Scientist: The target is the probable 3-mercaptopyruvate sulfurtransferase (tum1) of Schizosaccharomyces pombe.

Target sequence: MFSVGKKISFILPIKGVLQKLKDNAQKTVLLDATWYLPTDTKNGKKEYLESRLPGAQYFDIDEAKDHKNPLPHMLPPADEFASYVGKLGIDRNTNVIIYDRKGFFSSPRVFWTFKVFGHEHVFLFPNAFNAWKTEGLELETGEPRTPKPVVYEGAKLNKDLVASFDDIVKVIESPDAAGVHIVDARAHERFLGNVPESRPGLASGHIPTSINIPFTETTAAGITAPKPEEDLEKVFSSHGLTDKSVPIITSCGSGVTASVLFAALKECGFKDVRVYDESWSGYGKRANEDSSLLATGP

Starting minibinder: DKYVRIRISGVDPELLRKFAEEVQRIAEKYGVKVEIYVDGDTIEITLRGLSEDTAEWLILQLRFLAYELGIKVEVEFRKE

Co-folded model of the target and the binder:
């Protein structure tokens, strides 16, 4: 039997995006969150400067970070987040619609970042460029539009969406009592410990008790879009994730693809999902120095 | 009656088969009738028995599927 009531989705099709862009009662800002691995020949900011969805601002994951932390992509302090997004013309009441050129790769990280700092009017637009062109809409080229800076008030880190290393340790020390699933979004061979990590000083393997769901299992056509919710539920249930009230912590290499799983789990109605922001970049160093923190194999 | 028509040409036959199979699966989910015509390397799929709201949503899903498979499609919606 079906449950009654409409599900509110933060993943918008083009029609929903256009509807919000036309709404004069509430400001909407499009964010291009395109990001590529440092080893990629492509550059997201360069692509943004060449073309973008009309009026889109660029959100630079490598700029909007904790510059005092040597780990990659760590969340910025709340006041620095507020300053950063305020310069993009975003206040707390602004609808923020986030896309990336790969489709559904780096935009969930930015979505999570907004949620972490209490921004509730935030949405994902997967497959944005193809959907835009299919509707017969033009891209914007030339010099990007300059937003009018605003003050962003009330940014505060929501600890319910972020897991720390200490949170991970509590789970692995008492897995039955913790009742938390740790889910690793990395490729299977990295999880198994079968390939070396690209950065020196990181152990090869995974967090004890964790399960592996490579993030590409939740996406379609590579990484252009998430799978439909029905298929996402099959993916998660095949890995033993059926009780939507059980807490989940997602992890990956540096927190980007863990956020893909975050978005997919939330879309399926999982109620308590956190991202381990350090991910393997931080944990792998500790595990290299303390083998009790390291697991390998299935 | 309302219908959605999809035209695809110049695409690998195996990819066309995968697209057509998925279109049929989506159509069954919504109780929509499917007609498929093949003319050389062109396939025309017509979906019937749908409301305007269902048609709009189906068009978005079909364009998304086409993007996932890397195929170019022409999609139209008409009322009879």
């Amino acid at each position: 039997m079906f449950s009654v009531g409409k599900k509110i989705s933060f993943i918008l099709p083009i029609k929903g995006v256009l509807q919000k862009l036309k709404d004069n009662a509430q400001k909407t800002v499009l964010l291009d969150a395109t990001w590529y691995l440092p080893t990629d020949t492509k550059n997201g900011k360069k692509e943004y400067l060449e073309s973008r969805l009309p009026g889109a601002q660029y959100f630079d994951i490598d700029e909007a970070k904790d510059h005092k932390n040597p780990l990659p992509h760590m969340l910025p302090p709340a006041d620095e987040f507020a300053s950063y997004v305020g310069k993009l013309g975003i206040d707390r009441n602004t609808n923020v619609i986030i896309y990336d050129r790969k489709g559904f790769f780096s935009s969930p990280r930015v979505f999570w970042t907004f949620k972490v700092f209490g921004h509730e009017h935030v949405f994902l637009f997967p497959n944005a460029f193809n959907a835009w062109k299919t509707e017969g809409l033009e891209l914007e080229t030339g010099e990007p539009r300059t937003p009018k800076p605003v003050v962003y008030e009330g940014a505060k880190l929501n600890k319910d969406l972020v897991a720390s290393f200490d949170d991970i340790v509590k789970v692995i020390e008492s897995p039955d009592a913790a009742g938390v699933h740790i889910v690793d979004a990395r490729a299977h061979e990295r999880f198994l410990g079968n390939v070396p990590e690209s950065r020196p000083g990181l152990a090869s393997g995974h967090i004890p008790t964790s399960i592996n769901i490579p993030f590409t299992e939740t996406t379609a056509a590579g990484i252009t879009a998430p799978k439909p919710e029905e298929d996402l539920e099959k993916v998660f249930s095949s890995h033993g994730l059926t009780d939507k009230s059980v807490p989940i912590i997602t992890s990956c290499g540096s927190g980007v693809t863990a956020s893909v799983l975050f978005a997919a789990l939330k879309e399926c109605g999982f109620k308590d999902v956190r991202v381990y922001d350090e991910s393997w970049s931080g944990y792998g160093k500790r595990a290299n120095e303390d083998s009790s923190l390291l697991a390998t194999g299935p | 009656d309302k219908y959605v028509r999809i035209r695809i040409s110049g695409v690998d036959p195996e990819l066309l088969r995968k697209f057509a199979e998925e279109v049929q699966r989506i159509a069954e989910k919504y109780g929509v009738k499917v007609e498929i015509y093949v003319d050389g390397d062109t396939i025309e799929i017509t979906l019937r028995g749908l409301s305007e709201d269902t048609a709009e949503w189906l068009i978005l899903q079909l364009r998304f599927l086409a993007y996932e498979l890397g195929i170019k499609v022409e999609v139209e919606f008409r009322k009879e």

The structures and binding effects here are model predictions, so experiments might show something different.

What does Q61E+Y67F do to the binder?

Colleague: Predicted binding is unchanged and remains poor. Both replacements are in helix 2, and the binder has no reliable placement on the target with or without them. The starting design remains the parent sequence.

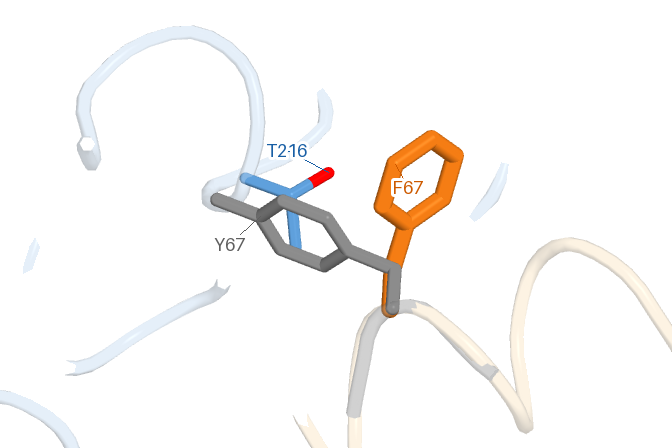
Y67F near target Thr216, with the old binder overlaid on the new pose, the old side chain gray, the new one orange and the target blue. In every panel, a dashed line is a polar contact in that particular model; the description keeps to bonds found in a majority of the models.

Scientist: What about K18Y+E22L+Q61E?

Colleague: This candidate is predicted to bind just as poorly. Trading two charged side chains in helix 1 for more hydrophobic ones, alongside Glu61, produces no dependable interface, so the replacements are dropped.

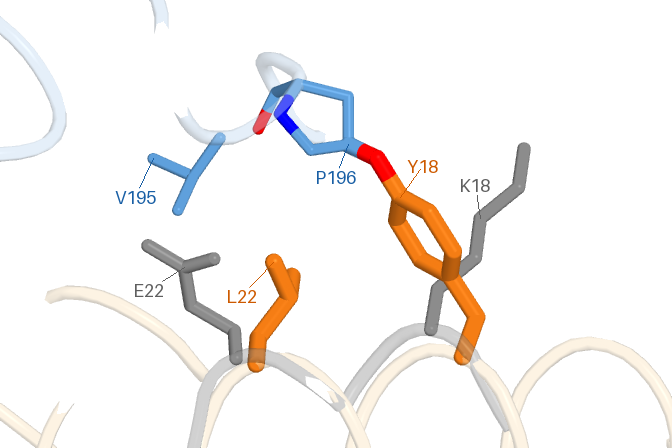
K18Y+E22L in an overlay of the two binders, with target Val195 and Pro196.

Scientist: And Q61E alone?

Colleague: The predicted effect is neutral. An amide becomes a similarly sized acid, and the binder's position stays too uncertain to read contacts from. The parent sequence stands.

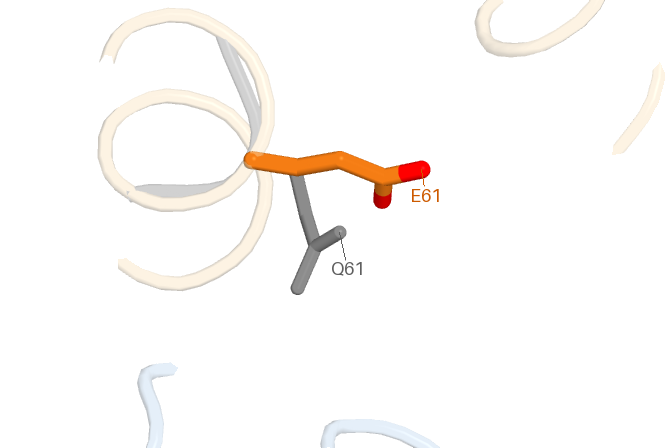
Q61E in overlay, with no target residue near enough to draw.

Scientist: What happens with Q61E+F64Y?

Colleague: Predicted binding is greatly improved. The binder now takes a defined position, with Tyr64 in helix 2 resting against target Phe105, Phe215 and Thr216, while its Glu61 only grazes target Thr216 and Gly222. Since Q61E alone makes no difference, F64Y is decisive in this background. Tyrosine adds just a hydroxyl, which may suit a site mixing aromatic and polar groups, though no specific hydrogen bond explains the gain. This becomes the parent sequence.

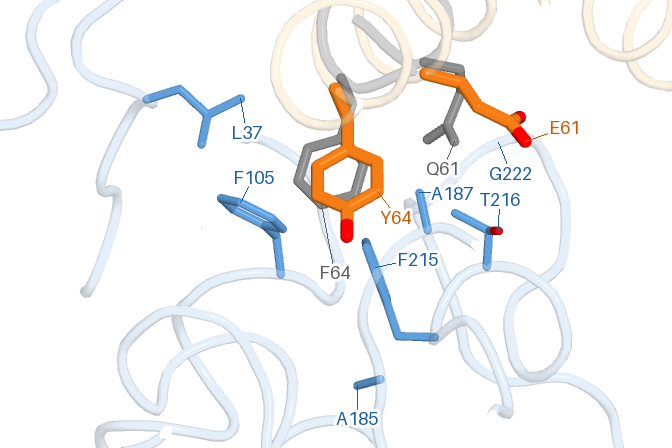
Q61E+F64Y in overlay, with target residues including Phe105, Phe215, Thr216 and Gly222.

Scientist: How does K18R+E22M+Y64F compare?

Colleague: It is predicted to bind far more weakly, and its placement becomes uncertain. In the parent sequence, Lys18 forms a salt bridge with target Glu189, while Glu22 has no lasting contact. Arginine keeps the positive charge, so the lost hydroxyl at binder position 64 is the likelier cause. None of these is kept.

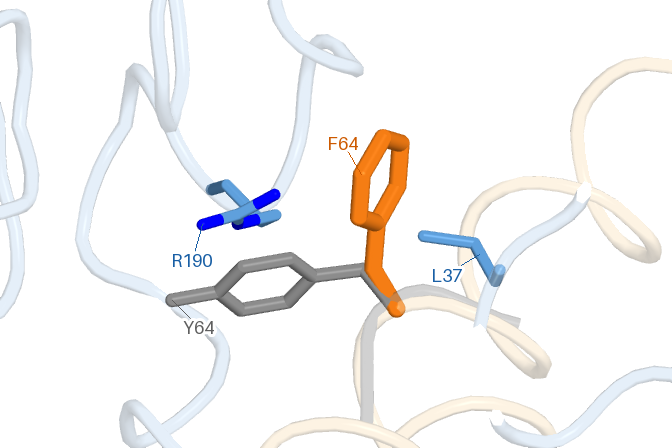
Y64F in overlay, with target Leu37 and Arg190.

Scientist: And L15I+K18M+Y64F?

Colleague: The predicted effect is strongly negative, with no trustworthy interface, so the parent sequence stays. Isoleucine reshapes the side chain that lies against target Val195, methionine removes the charge paired with target Glu189, and phenylalanine again lacks the hydroxyl. Any of these could contribute.

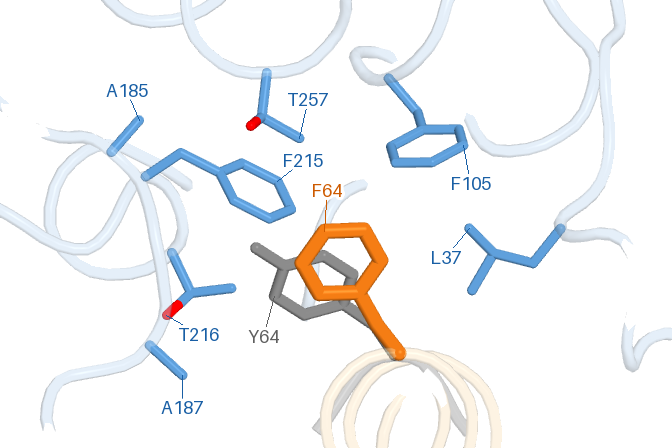
Y64F with target residues including Leu37, Phe105, Phe215 and Thr216.

Scientist: What does L15F+Y64F give?

Colleague: Predicted binding is sharply reduced, and the candidate is set aside. The binder loses its defined position even with Lys18 intact. A bulkier residue beside target Val195 may matter, but the result also fits a preference for tyrosine at binder position 64.

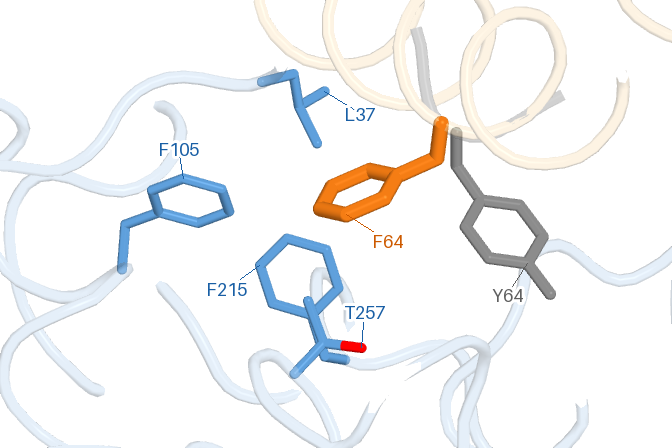
Y64F in overlay, with target Leu37, Phe105, Phe215 and Thr257.

Scientist: How about L60M+Y64W?

Colleague: That pair is predicted to destabilize the complex severely. Binder Leu60, in helix 2, contacts target Lys102 and Ile223 in the parent sequence, but this candidate cannot be placed reliably. Tryptophan may be too large for the tyrosine's site, though its effect cannot be separated from methionine's. Neither carries forward.

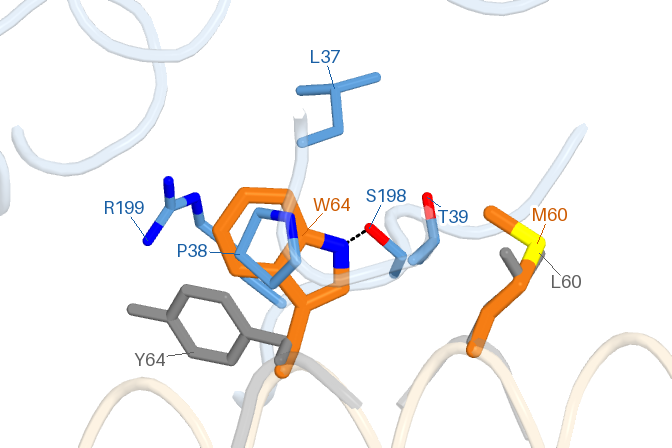
L60M+Y64W in overlay, with target Leu37, Pro38, Thr39, Ser198 and Arg199.

Scientist: What is the effect of E61Y?

Colleague: The candidate is predicted to bind much more tightly. Where glutamate only brushes target Thr216 and Gly222, tyrosine packs against both, plausibly because a flat ring covers these small, uncharged residues better. Nearby, binder Glu56 gains a salt bridge with target Lys102, binder Trp57 meets target Gly222, and binder Leu60 trades target Lys102 for Tyr36. Tyr61 joins the parent sequence.

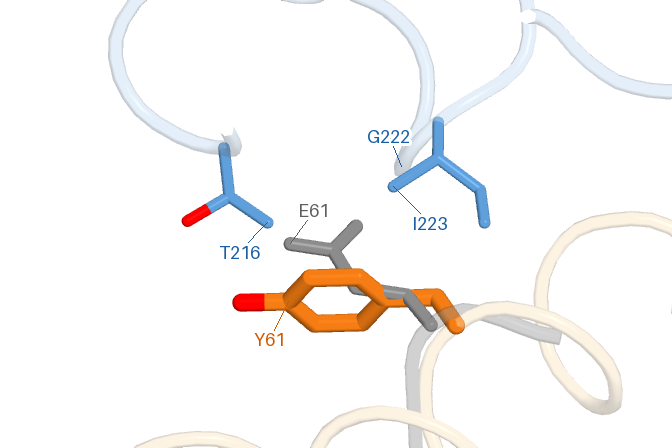
E61Y with target Thr216, Gly222 and Ile223.

Scientist: And Y61E+Y64F+L69M?

Colleague: Predicted binding is greatly reduced, leaving no reliable contacts. The candidate gives up the Tyr61 ring and the hydroxyl of Tyr64, which by now also reaches target Leu37. Those reversals probably explain the loss, although binder Leu69, which lies against target Glu189, changes too. The parent sequence is retained.

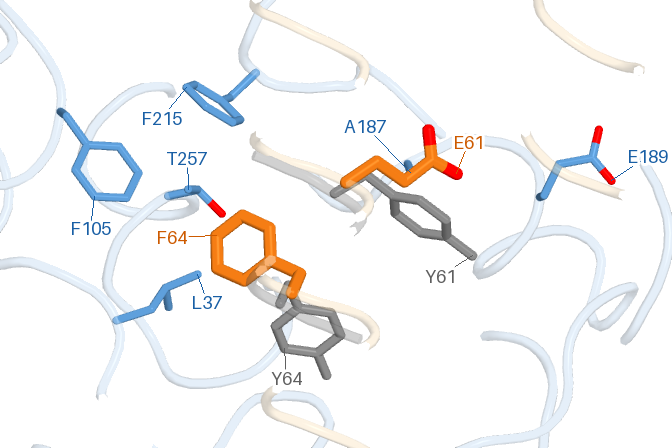
Y61E+Y64F in overlay, with target residues including Leu37, Phe105, Glu189 and Phe215.

Scientist: What about L15M+L60F?

Colleague: These replacements are predicted to stabilize the complex, and both are kept. Binder Met15 holds leucine's contact with target Val195 and adds Glu189. Binder Phe60 retains target Tyr36 and Ile223 and also reaches Lys102 and Phe105. A ring may suit those aromatic neighbours and lysine's hydrocarbon stem, but neither replacement can take the credit alone.

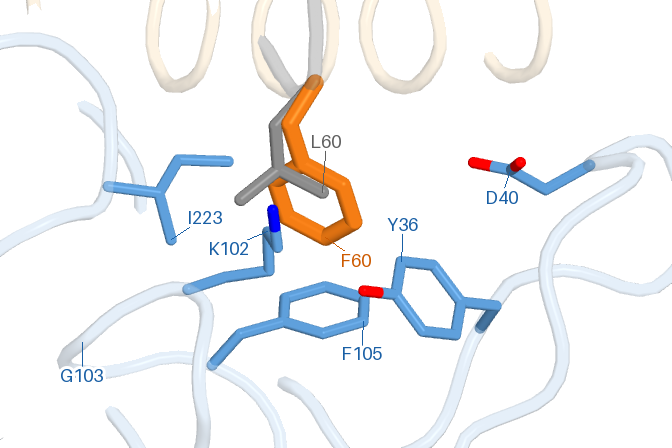
L60F with target residues including Tyr36, Lys102, Phe105 and Ile223.

Scientist: How does D53W fare?

Colleague: It is predicted to bind more weakly and is not kept. Binder Asp53, in helix 2, just skims target Asn130 and Lys133, whereas tryptophan lies against Asn130 and Thr224. Binder Tyr30 also gains contact with target Ala221, and binder Arg63 hydrogen-bonds to the backbone of target Thr39. These added contacts do not explain the decline; perhaps the large, mostly nonpolar ring suits this polar patch poorly.

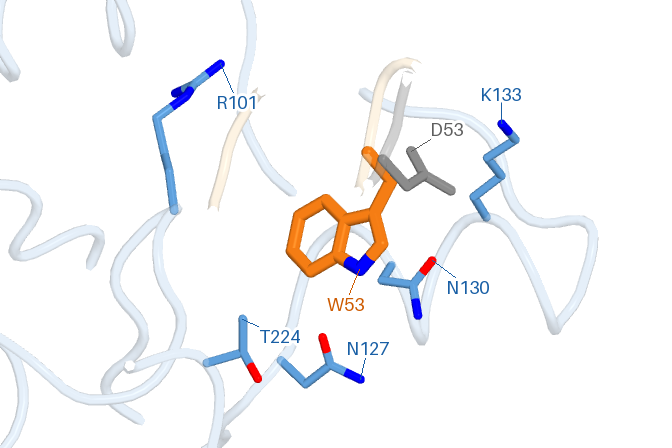
D53W with target Arg101, Asn127, Asn130, Lys133 and Thr224.

Scientist: And L69M by itself?

Colleague: Predicted binding is essentially unchanged. This helix 2 position exchanges its packing against target Glu189 for a glancing contact with Val195, while binder Tyr30 again meets target Ala221. Either hydrophobic side chain seems tolerated, and the parent sequence keeps leucine.

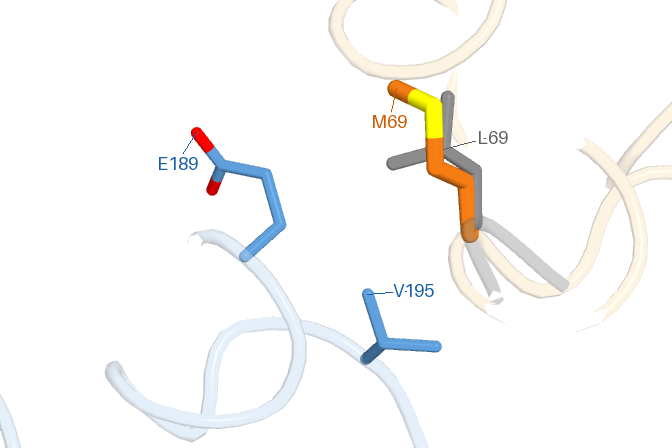
L69M with target Glu189 and Val195.

Scientist: What does M15L+T42K+D53Y do?

Colleague: The predicted effect is slightly positive, and all three carry forward. Binder Leu15 touches target Glu189 and Val195, as methionine does, and position 42 in strand 3 has no persistent contact either way. Binder Tyr53 rests against target Asn130 and hydrogen-bonds to Asn127. Its hydroxyl may suit that polar patch better than tryptophan does, although D53Y is not isolated here. Binder Tyr30 also meets target Ala221, but that contact accompanies negative and neutral outcomes too.

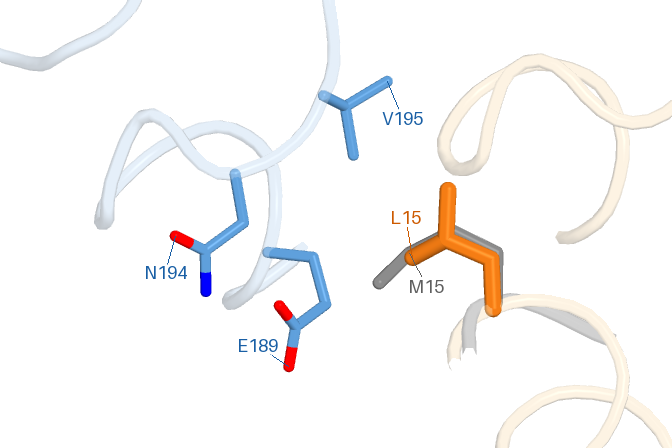
M15L with target Glu189, Asn194 and Val195.

Scientist: Which candidate is best overall?

Colleague: That last one, which is predicted to bind far more tightly than the starting design and differs from it by T42K+D53Y+L60F+Q61Y+F64Y.

Final sequence: DKYVRIRISGVDPELLRKFAEEVQRIAEKYGVKVEIYVDGDKIEITLRGLSEYTAEWLIFYLRYLAYELGIKVEVEFRKE

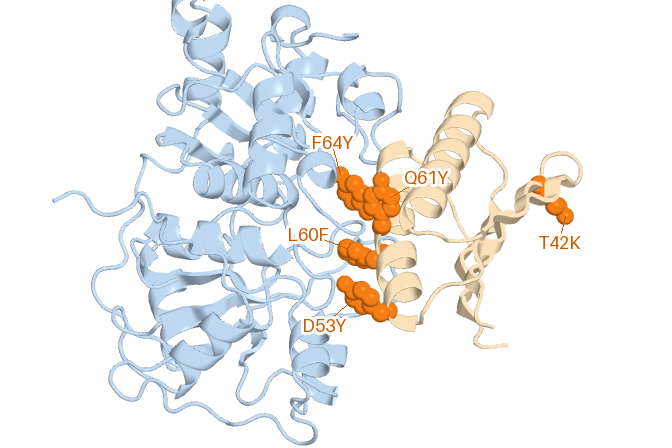
The whole final complex, with the target pale blue, the binder pale orange and side chains that differ from the start as orange spheres.

Scientist: So what does this target want from a binder?

Colleague: The predictions favor an aromatic face on helix 2. The clearest preferences are for Tyr64, against target Leu37, Phe105, Phe215, Thr216 and Ile223, and for Tyr61, over target Thr216, Gly222 and Ile223. Less directly supported are Phe60, beside target Tyr36 and Phe105, and Tyr53, hydrogen-bonded to target Asn127. Binder Trp57 and Tyr67 extend this face.

Around it, the modelled interface pairs binder Lys18 with target Glu189 and binder Glu68 with target Arg190, while leucine or methionine appears acceptable at binder positions 15 and 69. The predictions argue against phenylalanine, and possibly tryptophan, at binder position 64, glutamate at 61 and tryptophan at 53. They favor matching each ring's size and polarity to its site over simply adding bulk.